# Nanobody recognition of a DUF2750 domain-containing protein

The target was a DUF2750 domain-containing protein from Pseudomonadota.

Target sequence: MMAIHLMADLESDKQRFITRARQSGKVWGLRWKEDGEDKWAYCLSNNTEGDDDLESDISVFVFWSDQAYARRHAVAEWAKYVATSIELDEFIEYWLSNMQEEGVLVGVNFNAELAGIELEPAVLAEALAG

Starting nanobody, numbered sequentially along the chain: AVQLQASGGGFVQPGGSLRLSCAASGFLPFILAMGWFRQAPGKEREFVSAINLNGGTTYYADSVKGRFTISRDNSKNTVYLQMNSLRAEDTATYYCAATPRLIMTPYGVSYWGQGTQVTVSS

Here is the predicted structure of the unmutated complex.
Amino acid sequence: MMAIHLMADLESDKQRFITRARQSGKVWGLRWKEDGEDKWAYCLSNNTEGDDDLESDISVFVFWSDQAYARRHAVAEWAKYVATSIELDEFIEYWLSNMQEEGVLVGVNFNAELAGIELEPAVLAEALAG
Amino acid sequence: AVQLQASGGGFVQPGGSLRLSCAASGFLPFILAMGWFRQAPGKEREFVSAINLNGGTTYYADSVKGRFTISRDNSKNTVYLQMNSLRAEDTATYYCAATPRLIMTPYGVSYWGQGTQVTVSS
């Protein structure tokens, strides 16, 4: 995604996530539970600038600022997933900190093409804490 | 953080069987694969087997294919390694591993268990 206009849209999507999450006190992921399993929606990192063998394997877990926005992505491979909220303080203090330790990335307000800004969890946590 | 508790190691004669268990606890929602590595004295840690937790796809090192079987019990967050037709070359410390990645590689592992000893001696 190299177009300057598209990058501005993705940056706007990120800022909307931060603003709305701080206003509402919640973030939304897509979750599917089976007996004994707890699955959350993810995709592979879109970063193609680094070593392809290692960097293409990084998981990006995706979250949205609004229930309706998350729900619109419950299609195709995520069709059985349910928009599920996480309280913002729990997201910052528990979820993002563990994700940083694990070495995953976080994607926020990805669009219908699953394009969006990928962030280190610690960077997002700082932005959300304000 | 994730804690991994491996167990089931022991002494066995060549041709024998052992079953290893690895129980996972802690922050599990983003762990996508669990598996086993092993390390013999003086050697580098090597991949043995892995299972994808979402689809159940299994992977094996060539040296153990047909002899080892990995499986899981999601209700207990536990994976198992059934080791049959054991050989002296299988003697090693076996380490459980967990990763948020689909492919289990040594540098992609986020959490290691403390290990359990398997000794195959004639």
């Amino acid at each position: 995604m190299m177009a300057i206009h598209l990058m501005a849209d993705l940056e706007s999507d990120k800022q909307r996530f931060i603003t709305r999450a701080r206003q509402s006190g919640k973030v939304w992921g897509l979750r599917w539970k089976e007996d004994g399993e707890d699955k959350w929606a993810y995709c592979l990192s879109n970063n193609t600038e680094g070593d392809d063998d290692l960097e293409s394997d990084i998981s990006v877990f995706v979250f949205w600022s609004d229930q309706a926005y998350a729900r619109r992505h419950a299609v195709a491979e995520w069709a059985k997933y349910v928009a599920t909220s996480i309280e913002l303080d729990e997201f910052i203090e528990y979820w993002l900190s563990n994700m940083q330790e694990e070495g995953v990335l976080v994607g926020v307000n990805f669009n219908a093409e699953l394009a969006g800004i990928e962030l280190e969890p610690a960077v997002l946590a700082e932005a959300l804490a304000g | 953080a994730v804690q991994l508790q491996a167990s089931g190691g022991g002494f066995v004669q060549p041709g024998g069987s052992l079953r290893l268990s690895c129980a996972a606890s802690g922050f599990l929602p983003f762990i996508l694969a669990m598996g086993w590595f092993r390390q013999a004295p003086g050697k580098e840690r090597e991949f043995v087997s892995a299972i994808n937790l979402n689809g159940g796809t299994t992977y094996y090192a060539d040296s153990v294919k047909g002899r080892f079987t990995i499986s899981r019990d999601n209700s207990k967050n536990t994976v198992y390694l059934q080791m049959n037709s054991l050989r002296a070359e299988d003697t090693a410390t076996y380490y459980c591993a967990a990763t948020p990645r689909l492919i289990m590689t040594p540098y992609g592992v986020s959490y290691w268990g403390q290990g359990t000893q398997v000794t195959v001696s004639s």

Every structure and binding outcome described here was computed rather than measured.

## Step 1: leucine 32 to isoleucine and tyrosine 111 to glycine

Computed binding went down sharply against the starting nanobody, which served as the reference. The binder's Leu32, in CDR1, had rested against target Tyr42 and Phe61, while its Tyr111, in CDR3, had hydrogen-bonded to target Glu101 and lain against Glu102. The variant could not be placed reliably. Isoleucine branches closer to the backbone than leucine, and glycine has no side chain, so either mutation could have spoiled the fit.

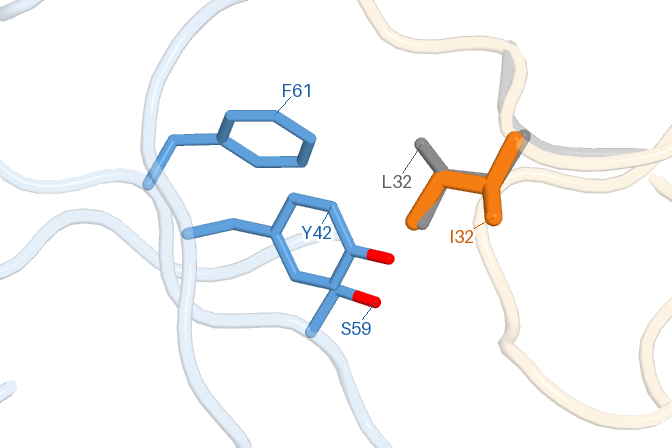
Leucine 32 to isoleucine, with the old side chain in gray, the new one in orange and target Tyr42, Ser59 and Phe61 in blue. Throughout, dashed lines are the polar contacts of just the one model drawn; the description keeps to bonds found in a majority of the models.

## Step 2: isoleucine 31 to asparagine and asparagine 54 to methionine

This pair made a much poorer predicted binder. The nanobody's Ile31 had only grazed target Glu102, whereas its Asn54, in CDR2, had lain against target Lys39 and made a backbone hydrogen bond to it. No dependable complex emerged. A long, nonpolar methionine may have suited that polar setting badly, but it was not tested alone.

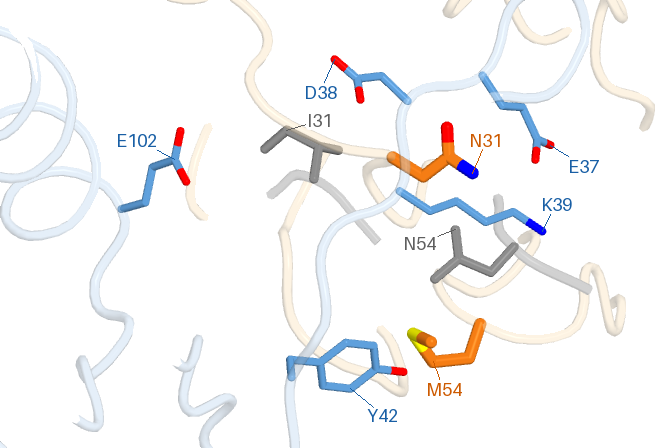
Asparagine 54 to methionine and isoleucine 31 to asparagine, laid onto the reference pose near target Lys39, Tyr42 and Glu102.

## Step 3: leucine 32 to serine and tyrosine 111 to asparagine

The predicted effect was strongly negative, and the binding geometry became uncertain. Small polar residues replaced the binder leucine that met target Tyr42 and Phe61 and the binder ring that met target Glu101 and Glu102. Lost packing surface was a plausible cause, although the two positions had again changed together.

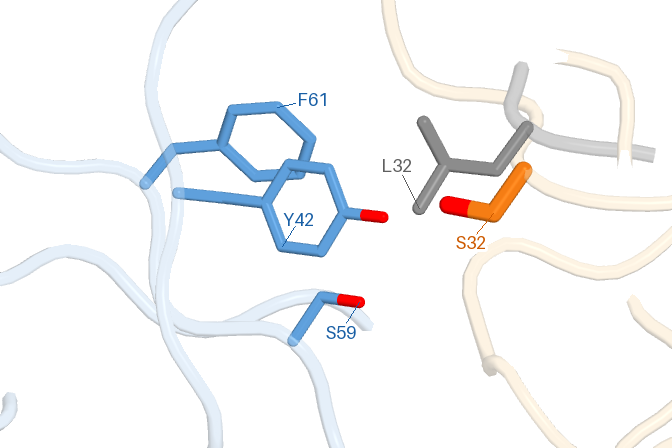
Leucine 32 to serine, beside target Tyr42, Ser59 and Phe61.

## Step 4: phenylalanine 27 to histidine, proline 29 to methionine and tyrosine 111 to arginine

Computed binding fell steeply, with no trustworthy placement of the variant. In the binder's CDR1, Phe27 had covered Tyr94, Trp95 and Asn98 on a target helix, and Pro29 had leaned on the same tryptophan. A more polar ring and a flexible methionine may have disturbed this patch, though the binder also gave up the tyrosine that bonded to target Glu101.

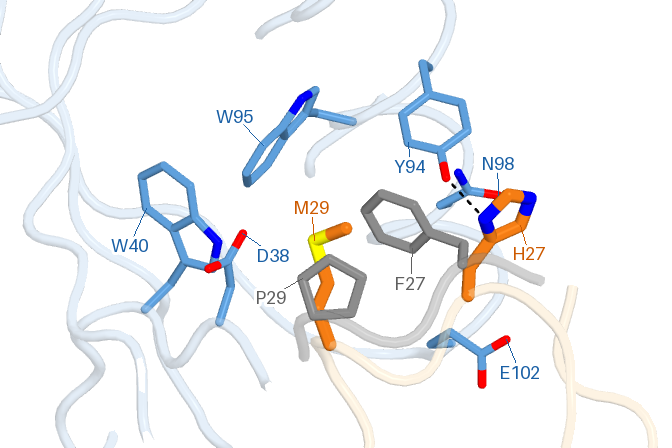
Phenylalanine 27 to histidine and proline 29 to methionine, near target Trp40, Tyr94, Trp95 and Asn98.

## Step 5: proline 29 to methionine and tyrosine 107 to methionine

The result was a far poorer predicted binder. The nanobody's Pro29 had met target Trp95, and its Tyr107, in CDR3, had met target Leu54. Where the methionines sat remained unresolved. Proline restricts the backbone as well as offering a compact nonpolar surface, so its loss may have loosened CDR1.

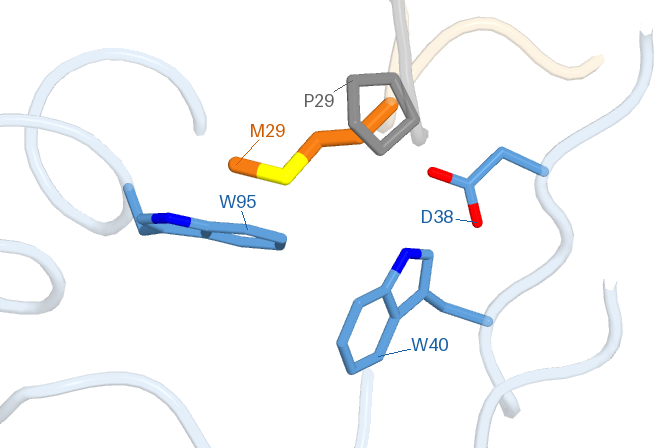
Proline 29 to methionine, overlaid on the reference pose with target Asp38, Trp40 and Trp95.

## Step 6: proline 29 to tyrosine and tyrosine 107 to phenylalanine

Computed binding went down by a wide margin. The binder's Tyr29 reached target Asp38 and Trp40 as well as Trp95, but its Phe107 held no lasting contact. Elsewhere, binder Leu32, Asn54 and Ser110 lost their packing against target Phe61, Lys39 and Glu102, respectively. The larger ring at 29 may have gained local contacts at the cost of the overall fit.

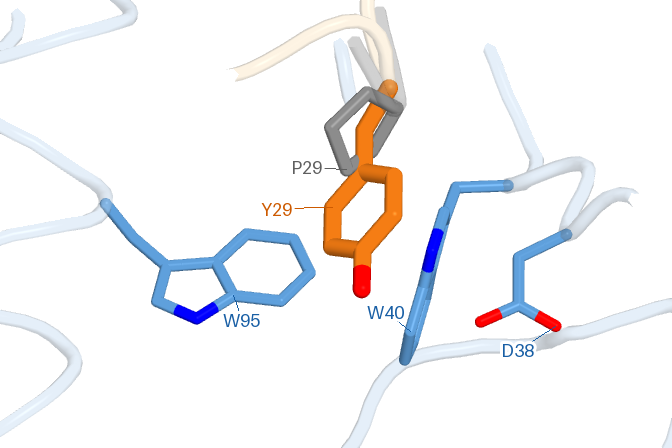
Proline 29 to tyrosine, with target Asp38, Trp40 and Trp95.

## Step 7: asparagine 54 to aspartate, arginine 101 to tyrosine and tyrosine 111 to valine

Together these mutations had a large negative predicted effect. The original binder residues had engaged three separate places on the target: Lys39, Asp57, and the Glu101 and Glu102 pair. With no reliable structure for the variant, the loss could not be traced to any one of them.

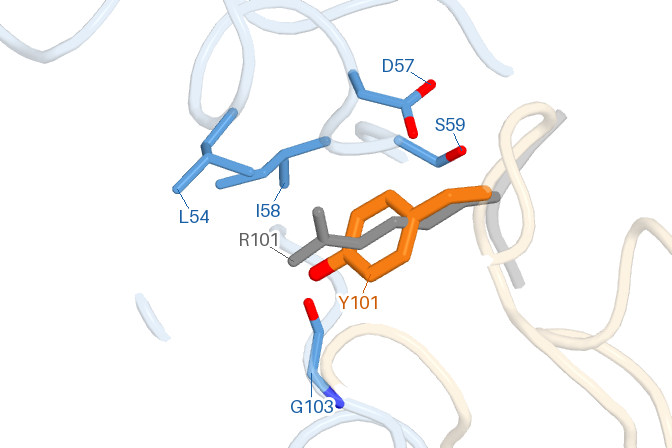
Arginine 101 to tyrosine, laid onto the reference pose near target Asp57, Ile58 and Ser59.

## Step 8: phenylalanine 27 to lysine and isoleucine 103 to asparagine

Computed binding dropped heavily, leaving the nanobody's position in doubt. Its Ile103 had merely brushed target Asp57, so the mutation at 27 was the likelier cause. A charged, flexible lysine would be a poor substitute for a flat ring against target Tyr94 and Trp95.

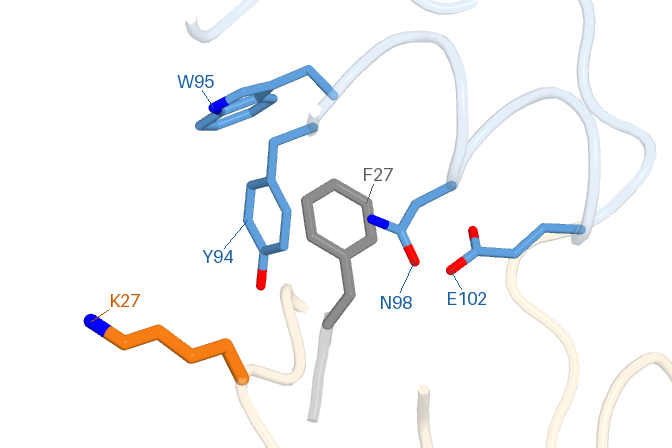
Phenylalanine 27 to lysine, overlaid on the reference pose with target Tyr94, Trp95 and Asn98.

## Step 9: leucine 102 to valine and tyrosine 107 to arginine

Computed binding went up, and this variant became the reference. In the binder's CDR3, Val102 kept the contact that leucine had made with target Tyr42. The new Arg107 preserved packing against target Leu54, extended it to Asp53 and formed a salt bridge with that aspartate. A positive charge plausibly suited this acidic stretch, though the valine may have contributed.

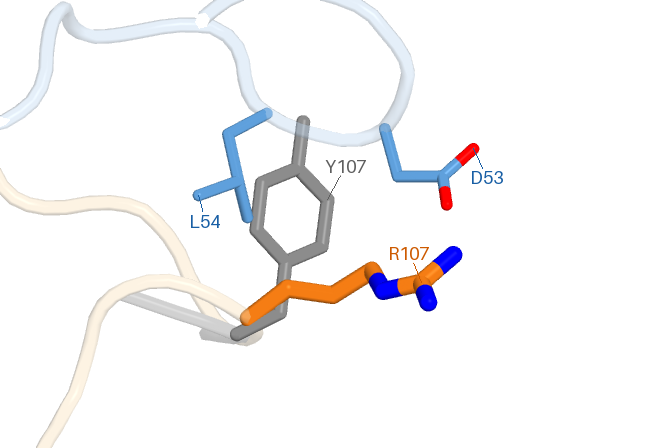
Tyrosine 107 to arginine, beside target Asp53 and Leu54.

## Step 10: isoleucine 103 to threonine and glycine 108 to asparagine

The predicted effect was negative. In the new reference, binder Ile103 had packed against target Ser56 and made a backbone hydrogen bond to it, while binder Gly108 had skimmed target Leu54. Neither replacement engaged the target consistently. Binder Arg101 and Arg107 also lost packing against target Ser56 and Asp53, respectively, suggesting that CDR3 had shifted.

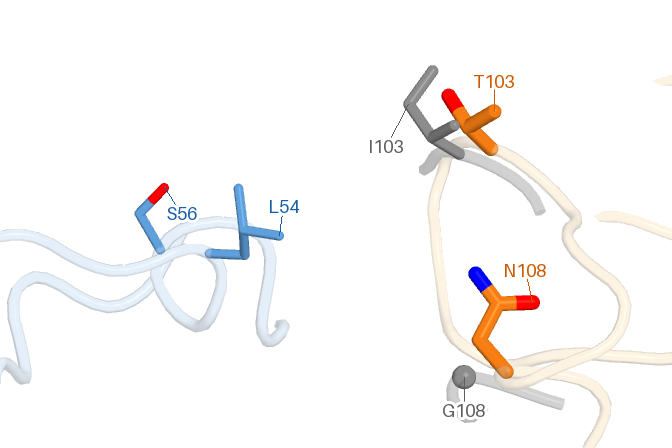
Isoleucine 103 to threonine and glycine 108 to asparagine, with target Leu54 and Ser56.

## Step 11: asparagine 54 to proline and arginine 107 to lysine

Computed binding was essentially unchanged, and the reference was kept. The binder's Pro54 gave up the contact with target Lys39, and its Lys107 only grazed target Asp53, without the salt bridge. The contacts did not explain why these losses cost so little.

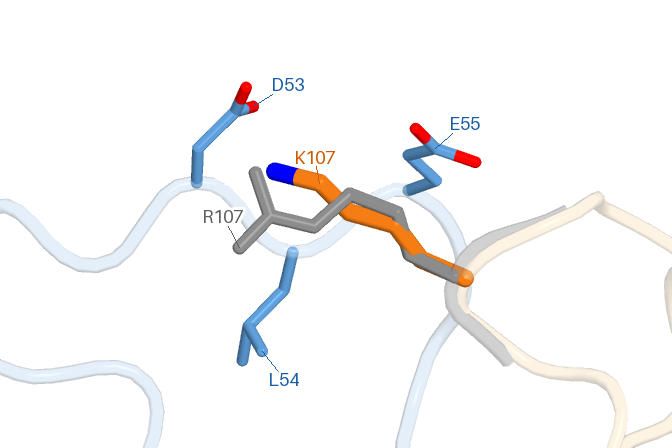
Arginine 107 to lysine, near target Asp53, Leu54 and Glu55.

## Step 12: valine 102 to asparagine and arginine 107 to histidine

The predicted effect was about neutral, so neither mutation was carried forward. Binder Asn102 hydrogen-bonded to target Tyr42, where valine had packed. Binder His107 touched target Leu54 but made no salt bridge, and binder Ile103 lost its backbone bond to target Ser56. Either the new hydrogen bond compensated, or the lost interactions mattered little.

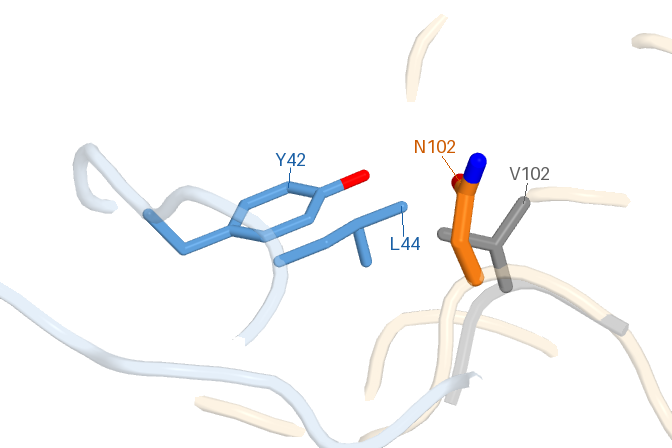
Valine 102 to asparagine, beside target Tyr42 and Leu44.

## Step 13: alanine 33 to serine, proline 100 to serine and serine 110 to asparagine

This variant was a better predicted binder and became the reference. Its Ser100 kept the backbone bond to target Ser59 and traded packing against target Glu102 and Val104 for a hydrogen bond to Glu102. Its Asn110 held that glutamate's backbone as serine had, and its Ser33 made no steady contact.

Binder Tyr111 also gained a hydrogen bond to target Glu102, while binder Phe30 exchanged target Trp40 for Asn98. Binder Phe27 lost contact with Glu102, and binder Ile103 lost its bond to target Ser56. Added hydrogen-bond donors around the glutamate may have outweighed these losses, but no mutation was isolated.

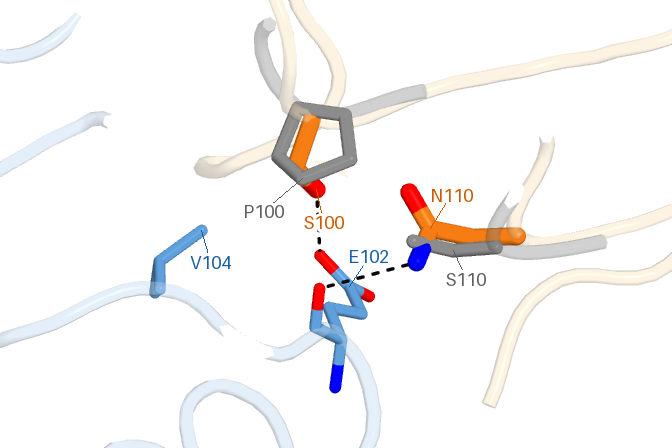
Proline 100 to serine and serine 110 to asparagine, with target Glu102 and Val104.

## Step 14: leucine 32 to tyrosine, threonine 105 to isoleucine and arginine 107 to tyrosine

Computed binding went far down, and no convincing arrangement was found. Tyrosine may have been too bulky for the place binder Leu32 had filled against target Tyr42 and Phe61. The binder also lost the arginine that paired with target Asp53, whereas its Thr105 had scarcely met target Glu55.

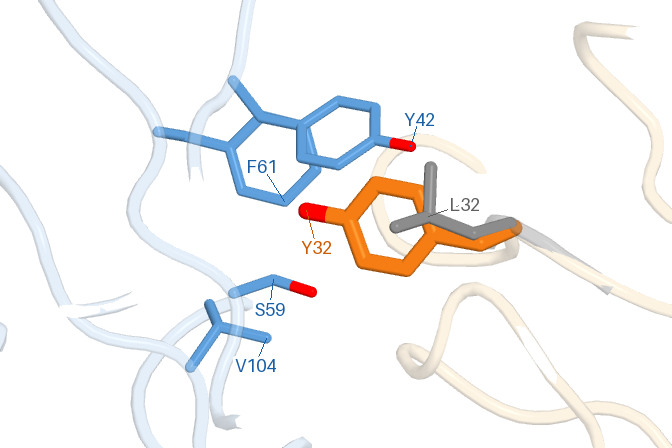
Leucine 32 to tyrosine, laid onto the reference pose among target Tyr42, Ser59, Phe61 and Val104.

## Step 15: asparagine 54 to glutamate, arginine 101 to tyrosine and isoleucine 103 to tyrosine

A much poorer predicted binder resulted. The nanobody's Arg101 had run along target Ser56, Asp57 and Ile58, bonding to the serine's backbone, but both new tyrosines made only glancing contacts. Binder Glu54 kept a hydrogen bond to target Tyr42 yet lost the backbone bond to Lys39, and binder Phe30 returned from target Asn98 to Trp40. A rigid ring at 101 probably could not follow the target loop as arginine had.

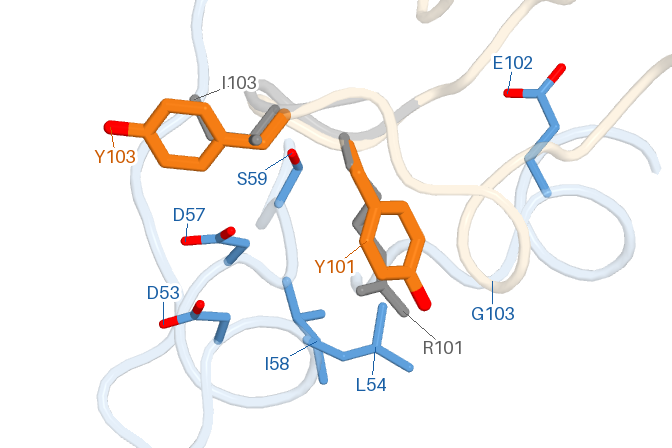
Arginine 101 to tyrosine and isoleucine 103 to tyrosine, near target Asp57, Ile58, Glu102 and Gly103.

## Step 16: asparagine 54 to aspartate and glycine 108 to asparagine

The predicted effect was positive, and both mutations entered the reference. Binder Asp54 kept asparagine's hydrogen bonds to target Lys39 and Tyr42, adding a salt bridge with the lysine and packing against the tyrosine. The nanobody's framework residue Asn74 gained a hydrogen bond and packing with target Glu37.

Binder Asn108, like the glycine, made no lasting contact, so aspartate was the likelier contributor: it added charge with little change of shape. In step 7, its companion mutations or the earlier background may have masked that benefit.

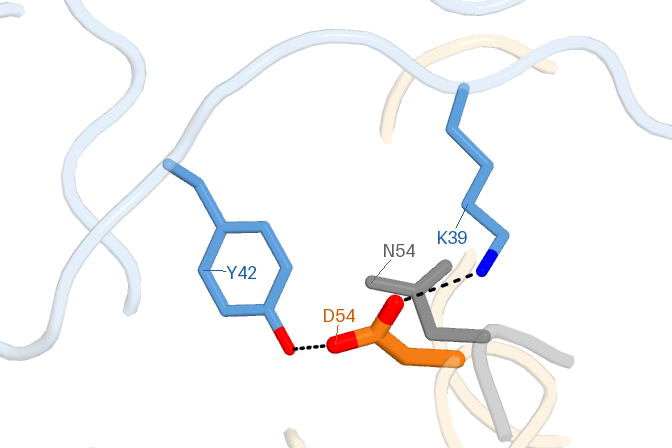
Asparagine 54 to aspartate, beside target Lys39 and Tyr42.

## Step 17: arginine 107 to tyrosine and asparagine 110 to lysine

Computed binding went down. Binder Lys110 still lay against target Glu102 but lacked the hydrogen bond to its backbone, which a short polar side chain may make more readily. Binder Arg107 had by now only brushed target Glu55, and tyrosine found no steady partner. Binder Phe30 and Asn74 also lost packing against target Asn98 and Glu37, respectively.

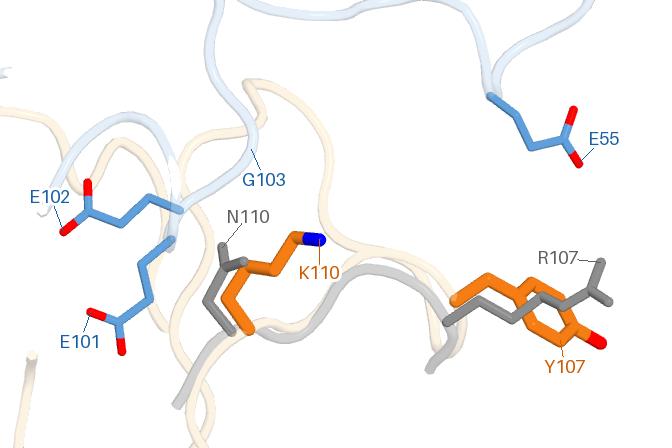
Asparagine 110 to lysine and arginine 107 to tyrosine, with target Glu55, Glu101 and Glu102.

## Step 18: phenylalanine 27 to aspartate and proline 29 to glutamate

The two acids had a strongly negative predicted effect. Binder Asp27 retained target Asn98 but lost Tyr94 and Trp95, and binder Glu29 hardly engaged target Trp40 and Trp95, where proline had packed. Backbone bonds from binder Ala1 to target Asn98 and from binder Asp54 to target Lys39 disappeared, and binder Arg72 came near that like-charged lysine. Carboxylates are costly to remove from water and probably suited this aromatic surface poorly.

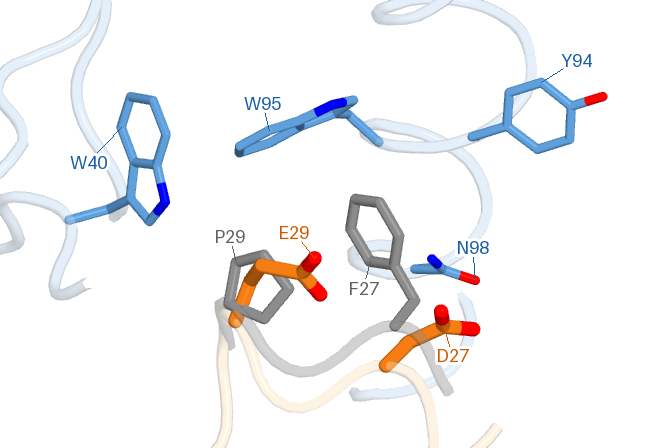
Phenylalanine 27 to aspartate and proline 29 to glutamate, with target Trp40, Tyr94, Trp95 and Asn98.

## What the predictions favored

The best design came from step 16 and carried the mutations of steps 9, 13 and 16. It was a far better predicted binder than the starting nanobody, with a confidently modelled interface.

Final sequence: AVQLQASGGGFVQPGGSLRLSCAASGFLPFILSMGWFRQAPGKEREFVSAINLDGGTTYYADSVKGRFTISRDNSKNTVYLQMNSLRAEDTATYYCAATSRVIMTPRNVNYWGQGTQVTVSS

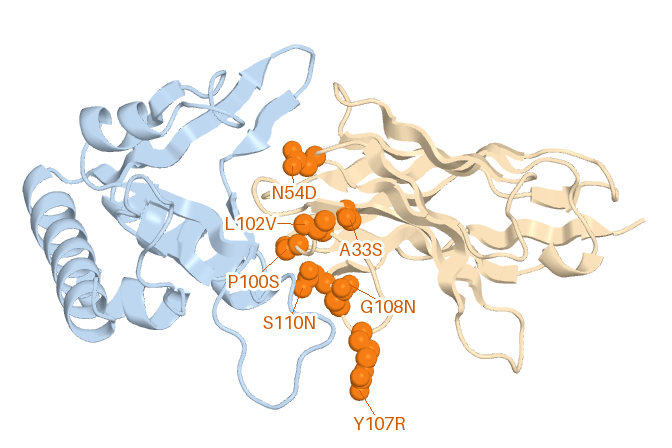
The whole final complex, with the target in pale blue, the binder in pale orange and side chains that differ from the start as orange spheres.

The predictions favored a nonpolar CDR1 against the target's aromatic surface of Trp40, Tyr42, Phe61, Tyr94 and Trp95. In the binder, that meant phenylalanines at 27 and 30, proline at 29 and leucine at 32. Every variant altering 27, 29 or 32 fared far worse, always alongside other mutations, and position 30 was never varied.

Around this core, they favored short polar binder residues: Asp54 against target Lys39 and Tyr42, Ser100 with its backbone bond to target Ser59, and Asn110 at the backbone of target Glu102. The binder also kept Arg101 against target Ile58 and Tyr111 against target Glu101 and Glu102. Binder positions 102 and 107 tolerated some alternatives, and the salt bridge to target Asp53 did not persist.

The changes to avoid, as far as combined mutations could show, were charge or added bulk at the CDR1 packing positions, tyrosine at 101, lysine at 110 and removal of the ring at 111.